Fitting a nanobody to a Thermus HxlR-type protein

How does a binder cover a patch where oily side chains, acids, bases and exposed backbone lie side by side? That is the problem posed by this site, formed from helices, loops and strands of a Thermus HTH hxlR-type domain-containing protein. All structures and binding changes here are computed by a model, not measured.

Target sequence: MGLSKGARKVLKVLARRGASEVLWALGKGSARFSDLEAVLRLSPRTLAERLRELHLMGFVDRRAYAEVPPRVEYSLTPRGKRVLEFLMELDRVVETLEEVR

Starting nanobody (VHH): QVQLQESGGGLVQAGGSLRLSCVASGRTSSLYAMVWFRQAPGKERKFVAAINGDKISYAESVKGRFTISRDNAKNTVHLQMNSLKPEDTAVYYCHSFSFNPRRDYWGKGTQVTVSS

This is the structural model for those sequences.
């Protein structure tokens, strides 16, 4: 039994530069684009592309608030939180394999 | 290992000011971005302000009222909070952001309460 087509699509998105880092940052709390720029080492264009991709995959929610000036916030969806948990578990598996010292 | 300790919270009247401090101790040479978050009762935790070298950002609701600053020699981050409003009431957390989960540190938080 191999991975489903959907799972393979998710893995391809997660492998793109910055995708996991965006999920990781949003795991800390909801944030604006500029907040993410301050903590991530991604160009604005790349950050915007990753946010759009993660939103389309249902991992990131985008909320626009009617304020002056307008406020846009990003957060993880429940599915996005589960994907982040998966990535953290994968990282723990890799860390165990590399703990030589 | 890094420990983060917040101070400066308390009760203040609307229009007042508070200055939060976050002192880092331990192996602080690897600290990267420092972030203030806040969490109001029943709400999700949200970014308030971040400082990473010369990159600074603020949540729109606090821009112009709050100022984040960093003293690397003292391993301290400050959040100057002016013109406080009741909606600023929350627990404020200092966070050392890292891509390595083992170096992702949080303070215990400090309560800020703004009365009308």
């Amino acid at each position: 039994m191999g991975l489903s087509k959907g799972a393979r699509k998710v893995l391809k998105v997660l492998a793109r530069r910055g995708a996991s880092e965006v999920l990781w940052a949003l795991g800390k709390g909801s944030a604006r684009f500029s907040d993410l720029e301050a903590v991530l080492r991604l160009s604005p264009r790349t950050l915007a592309e990753r946010l759009r991709e993660l939103h389309l995959m249902g991992f990131v929610d985008r909320r626009a608030y009617a304020e002056v000036p307008p406020r846009v916030e990003y957060s993880l969806t429940p599915r996005g939180k589960r994907v982040l948990e998966f990535l953290m578990e994968l990282d723990r598996v890799v860390e165990t394999l590399e703990e030589v010292r | 290992q890094v420990q983060l300790q917040e101070s400066g919270g308390g009760l203040v009247q609307a229009g007042g000011s508070l200055r939060l401090s976050c002192v880092a101790s331990g192996r602080t040479s690897s600290l990267y971005a420092m972030v203030w978050f806040r969490q109001a009762p029943g709400k999700e935790r949200k970014f308030v302000a971040a400082i990473n070298g010369d990159k600074i950002s603020y949540a729109e609701s606090v821009k112009g009222r709050f100022t984040i600053s960093r003293d690397n020699a003292k391993n301290t981050v400050h959040l100057q909070m002016n013109s406080l409003k009741p909606e600023d009431t929350a627990v404020y957390y200092c966070h050392s952001f890292s891509f390595n989960p083992r170096r992702d540190y949080w303070g215990k938080g400090t309560q800020v309460t703004v009365s009308s």

Numbering runs sequentially along each chain and follows no antibody scheme. Every swap is made in the binder, and each step is compared with the parent sequence, meaning the best design so far.

Q: Binder Ser57 in CDR2 hydrogen-bonds to target Asp35. Does S57E damage the interface?

A: Yes, predicted binding suffers badly, and the swap is dropped. The model cannot place this variant reliably, but repulsion between the new acid and target Asp35 is a plausible cause.

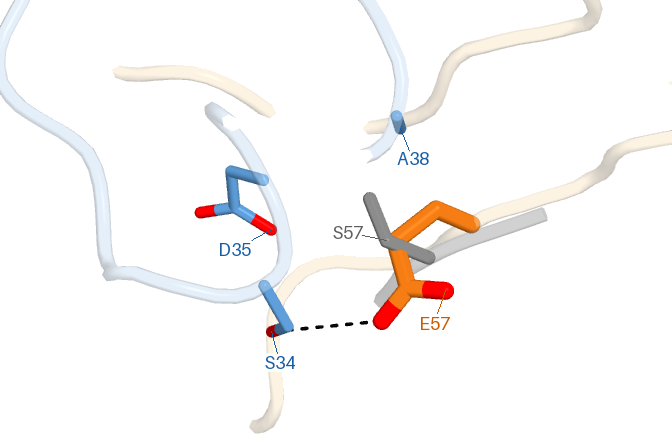
S57E is shown with target Ser34, Asp35 and Ala38, with the old side chain gray, the new one orange and target residues blue. The close-ups each come from a single predicted structure, whose polar contacts are dashed; only those that persist from model to model count as bonds in the text.

Q: Binder Phe99 in CDR3 rests against target Glu21, Trp24 and Leu40. Is F99L affinity-enhancing, affinity-reducing or affinity-neutral?

A: It is predicted to enhance affinity and joins the parent sequence. Leu99 keeps only the contact with target Glu21, and binder Tyr32 stops leaning on target Arg41. Fewer contacts do not explain a gain, though the smaller nonpolar side chain may fit more easily.

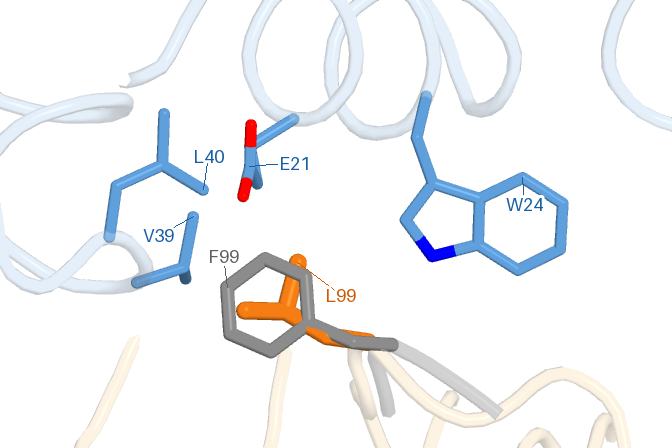
F99L is shown with target Glu21, Trp24, Val39 and Leu40.

Q: Binder Arg102 in CDR3 lies against target Glu95 and forms a salt bridge with it. Is R102E worth making?

A: Not for binding: little change is expected, and Arg102 stays. Glu102 puts a like charge near target Glu95 at no evident cost, suggesting that this bridge contributes little.

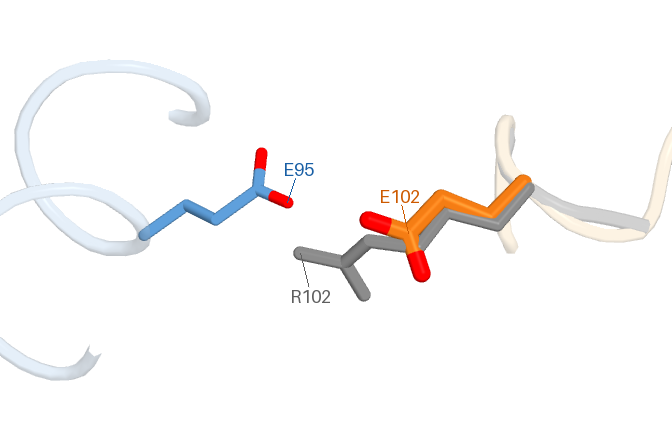
R102E is shown with target Glu95.

Q: Binder Leu99 touches target Glu21. Does the L99T variant bind less well than the parent sequence?

A: Yes, far less well in the model, so Leu99 stays. Thr99 makes no consistent contact, and binder Phe97 loses its hold on target Trp24 and Leu40. New contacts, including a hydrogen bond from binder His95 to target Lys28, do not compensate. Threonine may be too short and polar to support the loop's packing.

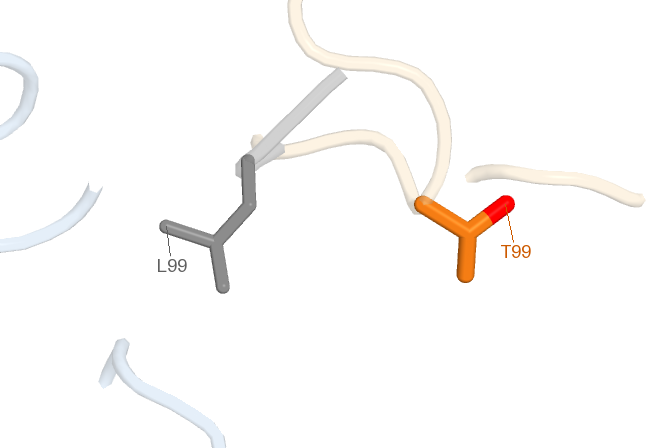
L99T is shown with the old binder laid onto the new pose.

Q: Binder Asp104 in CDR3 touches target Trp24 and forms a salt bridge with target Lys28. How would D104S change the interaction?

A: It is predicted to weaken it greatly, and Asp104 stays. No dependable pose emerges. Serine is short and neutral, so losing the charge pair is the likely cause.

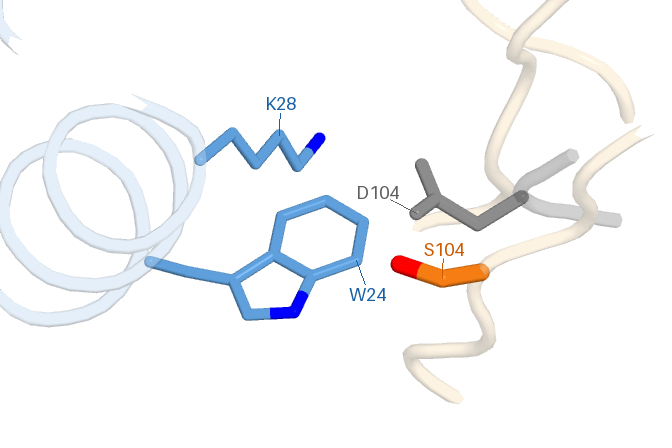
D104S is shown with target Trp24 and Lys28.

Q: Binder Phe97 in CDR3 nestles among target Trp24, Ala25, Lys28, Val39 and Leu40. Does F97Y harm the interface?

A: Yes, modelled binding suffers, so Phe97 stays. Tyr97 keeps its packing with only target Trp24 and Val39, and hydrogen-bonds to the latter's backbone. The pose shifts, and binder Phe47 loses its contacts with target Ser30 and Ala31. Accommodating a hydroxyl seems to cost more than its bond returns.

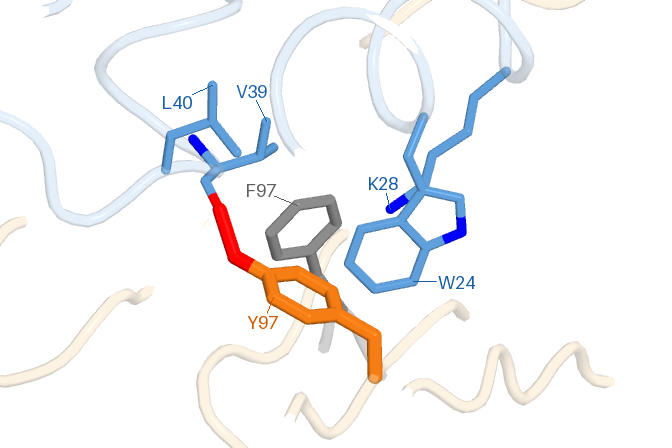
F97Y is shown with target Trp24, Lys28, Val39 and Leu40, with the old binder laid onto the new pose.

Q: Binder Ser98 in CDR3 hydrogen-bonds through its backbone to target Trp24. Does S98M enhance, reduce or preserve affinity?

A: It sharply reduces predicted affinity and is dropped. Met98 only grazes target Trp24, and binder Arg45 and Phe47 lose their backbone bonds to target Ser30, although contacts form elsewhere. The longer side chain may disturb how the binder sits.

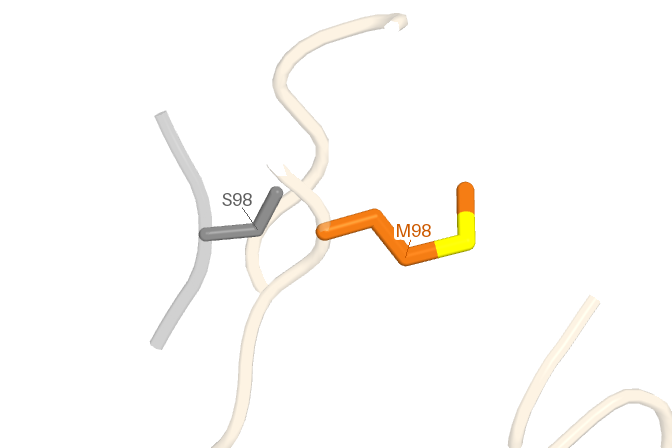
S98M is shown with the old binder laid onto the new pose.

Q: Binder Asp104 pairs with target Lys28 and lies against target Trp24. Is D104Q worth making?

A: Probably not: binding is predicted to fall steeply, so Asp104 stays. The variant has no reliable placement. Glutamine, like serine, is polar but uncharged, which suggests that the negative charge matters.

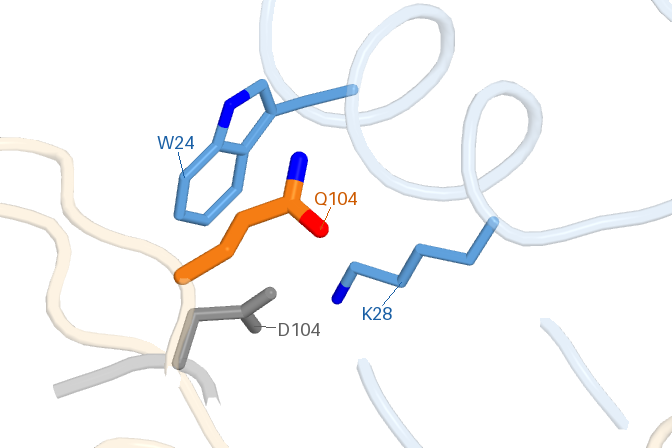
D104Q is shown with target Trp24 and Lys28.

Q: Binder Ala59 in CDR2 brushes target Asp35, while binder Arg102 lies against target Glu95 in a salt bridge. Does a variant with both A59N and R102K bind less well than the parent sequence?

A: No, it is predicted to bind better, and both swaps are carried forward. Asn59 lightly touches target Asp35 and Glu73, while Lys102 keeps the bridge without the packing. These contacts do not explain the gain, and neither swap can be credited alone.

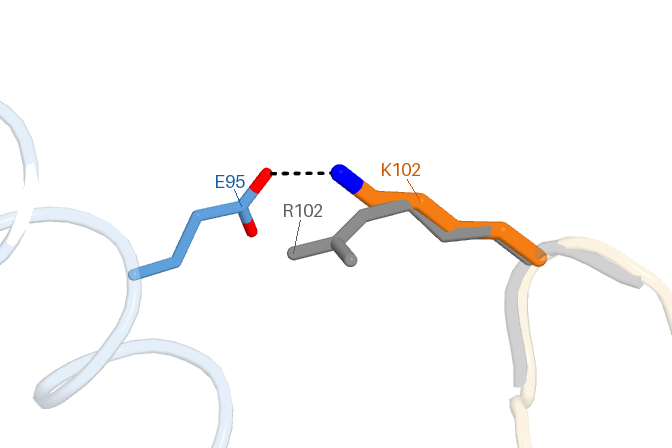
R102K is shown with target Glu95.

Q: Binder Phe97 still contacts target Trp24, Ala25, Lys28, Val39 and Leu40. How would F97Y change the interaction in this parent sequence?

A: It would weaken it, the model predicts, so Phe97 stays. This time Tyr97 loses only target Leu40, and binder Ser57 gains hydrogen bonds to the backbone of target Ser34 and Asp35. Both results suggest that this largely nonpolar patch disfavors a hydroxyl.

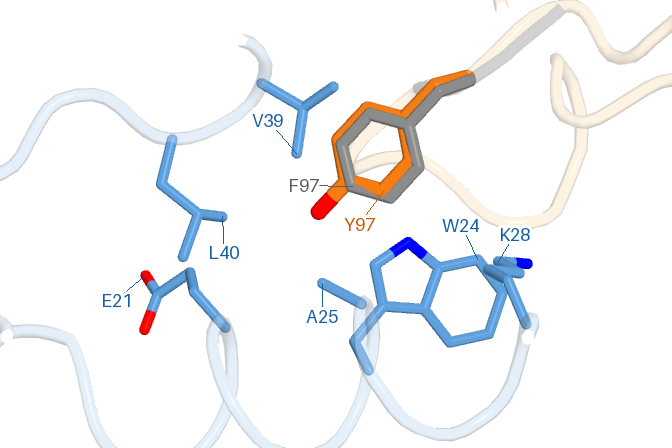
F97Y is shown with target Glu21, Trp24, Ala25, Lys28, Val39 and Leu40.

Q: Binder Pro101 in CDR3 leans on target Trp24. Does P101Y damage the interface?

A: Yes, computed binding suffers heavily, and Pro101 stays. With no trustworthy pose, the cause is uncertain. Proline may both shape the loop and offer a compact surface to the tryptophan ring.

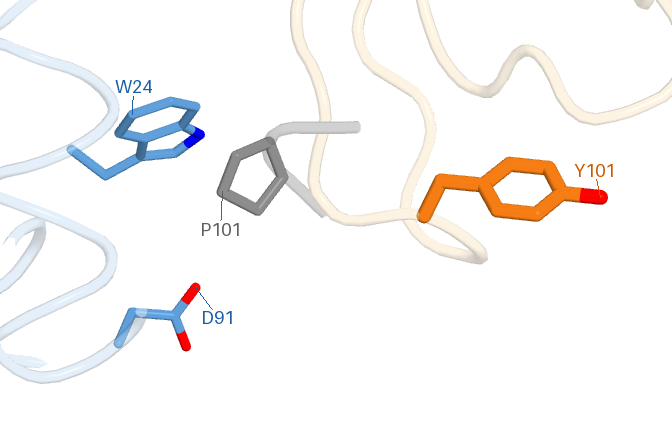
P101Y is shown with target Trp24 and Asp91, with the variant laid onto the earlier design's pose.

Q: Binder Ser98 makes a backbone bond to target Trp24, and binder Leu99 touches target Glu21. Are S98Y and L99M together affinity-enhancing, affinity-reducing or affinity-neutral?

A: They are predicted to reduce affinity, and neither is kept. Tyr98 loses the bond and only skims target Trp24, while Met99 still meets target Glu21. Bulk at position 98 is a suspect, but the two effects cannot be separated.

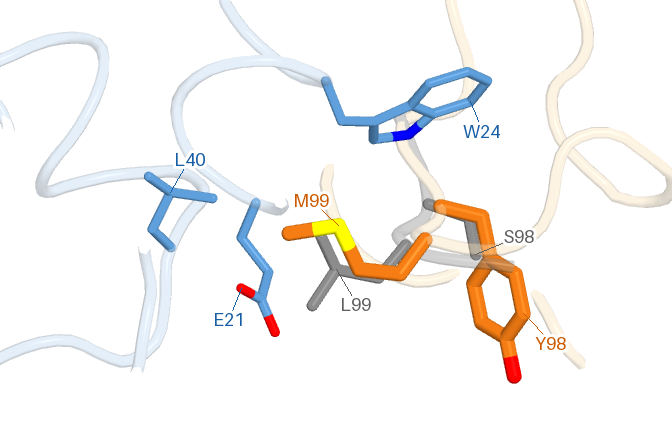
S98Y and L99M are shown with target Glu21, Trp24 and Leu40.

Q: Binder His95 in CDR3 sits against target Lys28. Is H95R worth making?

A: Probably not: a large loss of binding is predicted, so His95 stays. The model settles on no clear arrangement. A long, positive side chain could both crowd and repel that lysine.

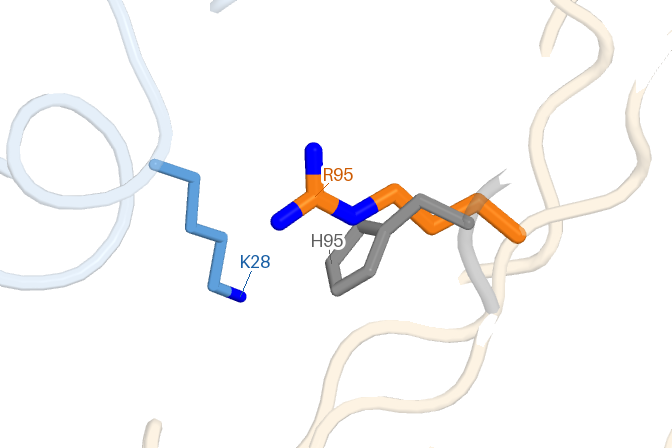
H95R is shown with target Lys28.

Q: Binder Ala33 in CDR1 touches target Val39. Does the A33F variant bind less well than the parent sequence?

A: Yes, it is expected to bind far less well, and Ala33 stays. Its placement is uncertain, but a space that suits a methyl group probably cannot hold a ring.

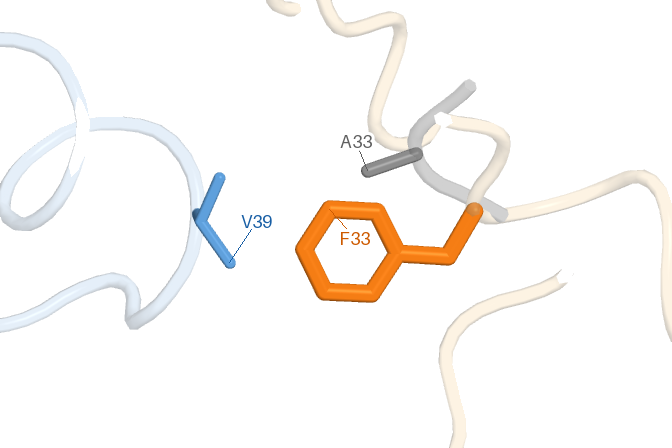
A33F is shown with target Val39.

Q: Binder Phe97 contacts target Trp24, Ala25, Lys28, Val39 and Leu40, while binder Asp104 touches that tryptophan and pairs with that lysine. How would F97L plus D104Y change the interaction?

A: They are predicted to weaken it greatly, and both are dropped. No reliable pose remains. Earlier steps suggest that losing Asp104 could suffice, so the effect of Leu97 is unknown.

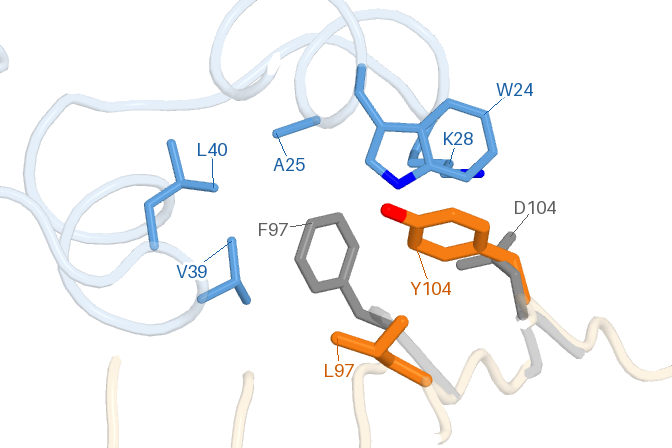
F97L and D104Y are shown with target Trp24, Ala25, Lys28, Val39 and Leu40, with the variant laid onto the earlier design's pose.

Q: Binder Leu99 rests on target Glu21. Does L99R harm the interface?

A: Yes, predicted binding suffers badly, so Leu99 stays. Arg99 forms no salt bridge with target Glu21 and lies near target Arg41 instead. Repulsion and lost nonpolar packing probably both contribute.

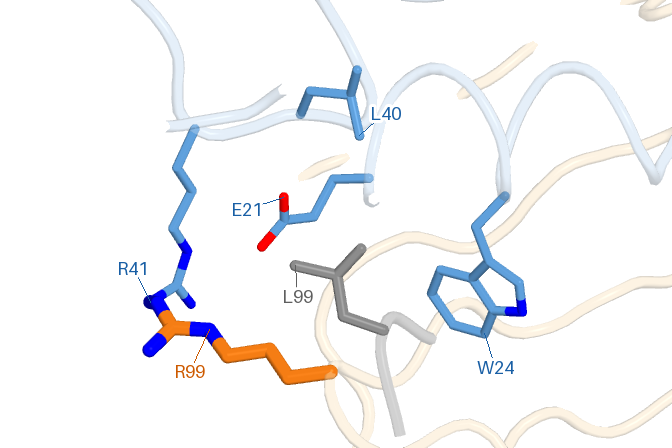
L99R is shown with target Glu21, Trp24, Leu40 and Arg41.

Q: Binder Tyr58 in CDR2 makes glancing contact with target Ser34 and Asp35. Does Y58D enhance, reduce or preserve affinity?

A: It greatly enhances predicted affinity and joins the parent sequence. The backbone of Asp58 hydrogen-bonds to target Ser34. Binder Phe47, Lys55 and Ser57 gain packing against target Gly29, Ala38 and Asp35, respectively. Removing the ring may let CDR2 settle closer, while any role for the new charge is unclear.

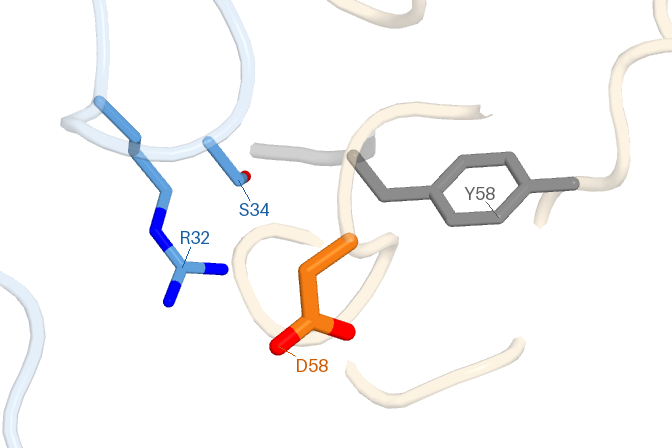
Y58D is shown with target Arg32 and Ser34, with the old binder laid onto the new pose.

Q: Binder Ser98 still makes its backbone bond to target Trp24. Is S98N worth making?

A: Not for binding: it is expected to stay about the same, so Ser98 remains. Asn98 keeps the bond, and binder Val48 and Ser61 gain hydrogen bonds to target Arg32. A small polar residue apparently preserves the loop's fit.

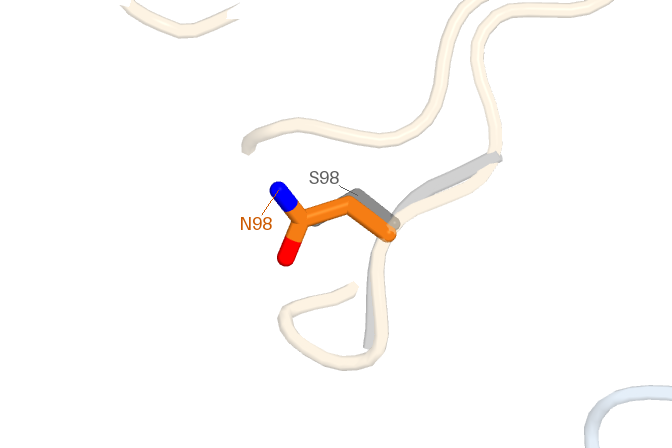
S98N is shown in close-up.

The best design overall carries Y58D, A59N, F99L and R102K. It is predicted to bind far better than the starting nanobody, and its interface is modelled with confidence.

Final sequence: QVQLQESGGGLVQAGGSLRLSCVASGRTSSLYAMVWFRQAPGKERKFVAAINGDKISDNESVKGRFTISRDNAKNTVHLQMNSLKPEDTAVYYCHSFSLNPKRDYWGKGTQVTVSS

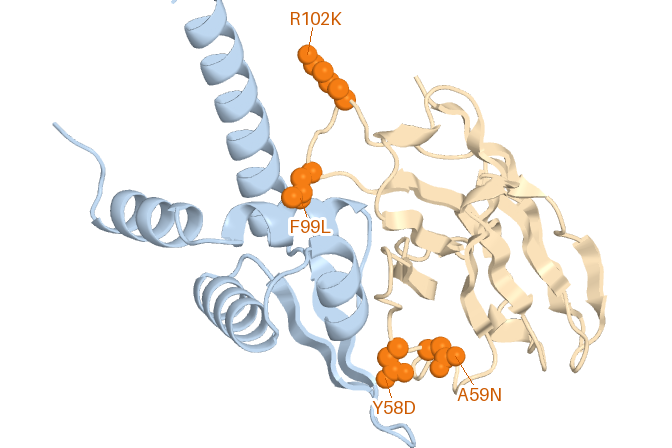
The whole final complex is shown with the target pale blue, the binder pale orange and the side chains that differ from the start as orange spheres.

The predictions favor a binder whose CDR3 closes around target Trp24 and Lys28. On the binder, that means phenylalanine at 97, a negative aspartate at 104, proline at 101 and histidine at 95. A small polar residue suits 98, and a medium-sized nonpolar leucine suits 99. Charge at 102 appears to matter little.

Outside CDR3, the predictions favor compact binder residues: alanine at 33 against target Val39, serine at 57 beside target Asp35, and aspartate at 58 near target Ser34. Binder framework residues Arg45 and Phe47 hold the backbone of target Ser30, though neither is varied here. The predictions disfavor bulk at binder positions 33, 98 and 101, a hydroxyl on the ring at 97, threonine at 99 and a neutral residue at 104. They also disfavor glutamate at 57 and arginine at 95 or 99, each of which would bring a charge near its like on the target.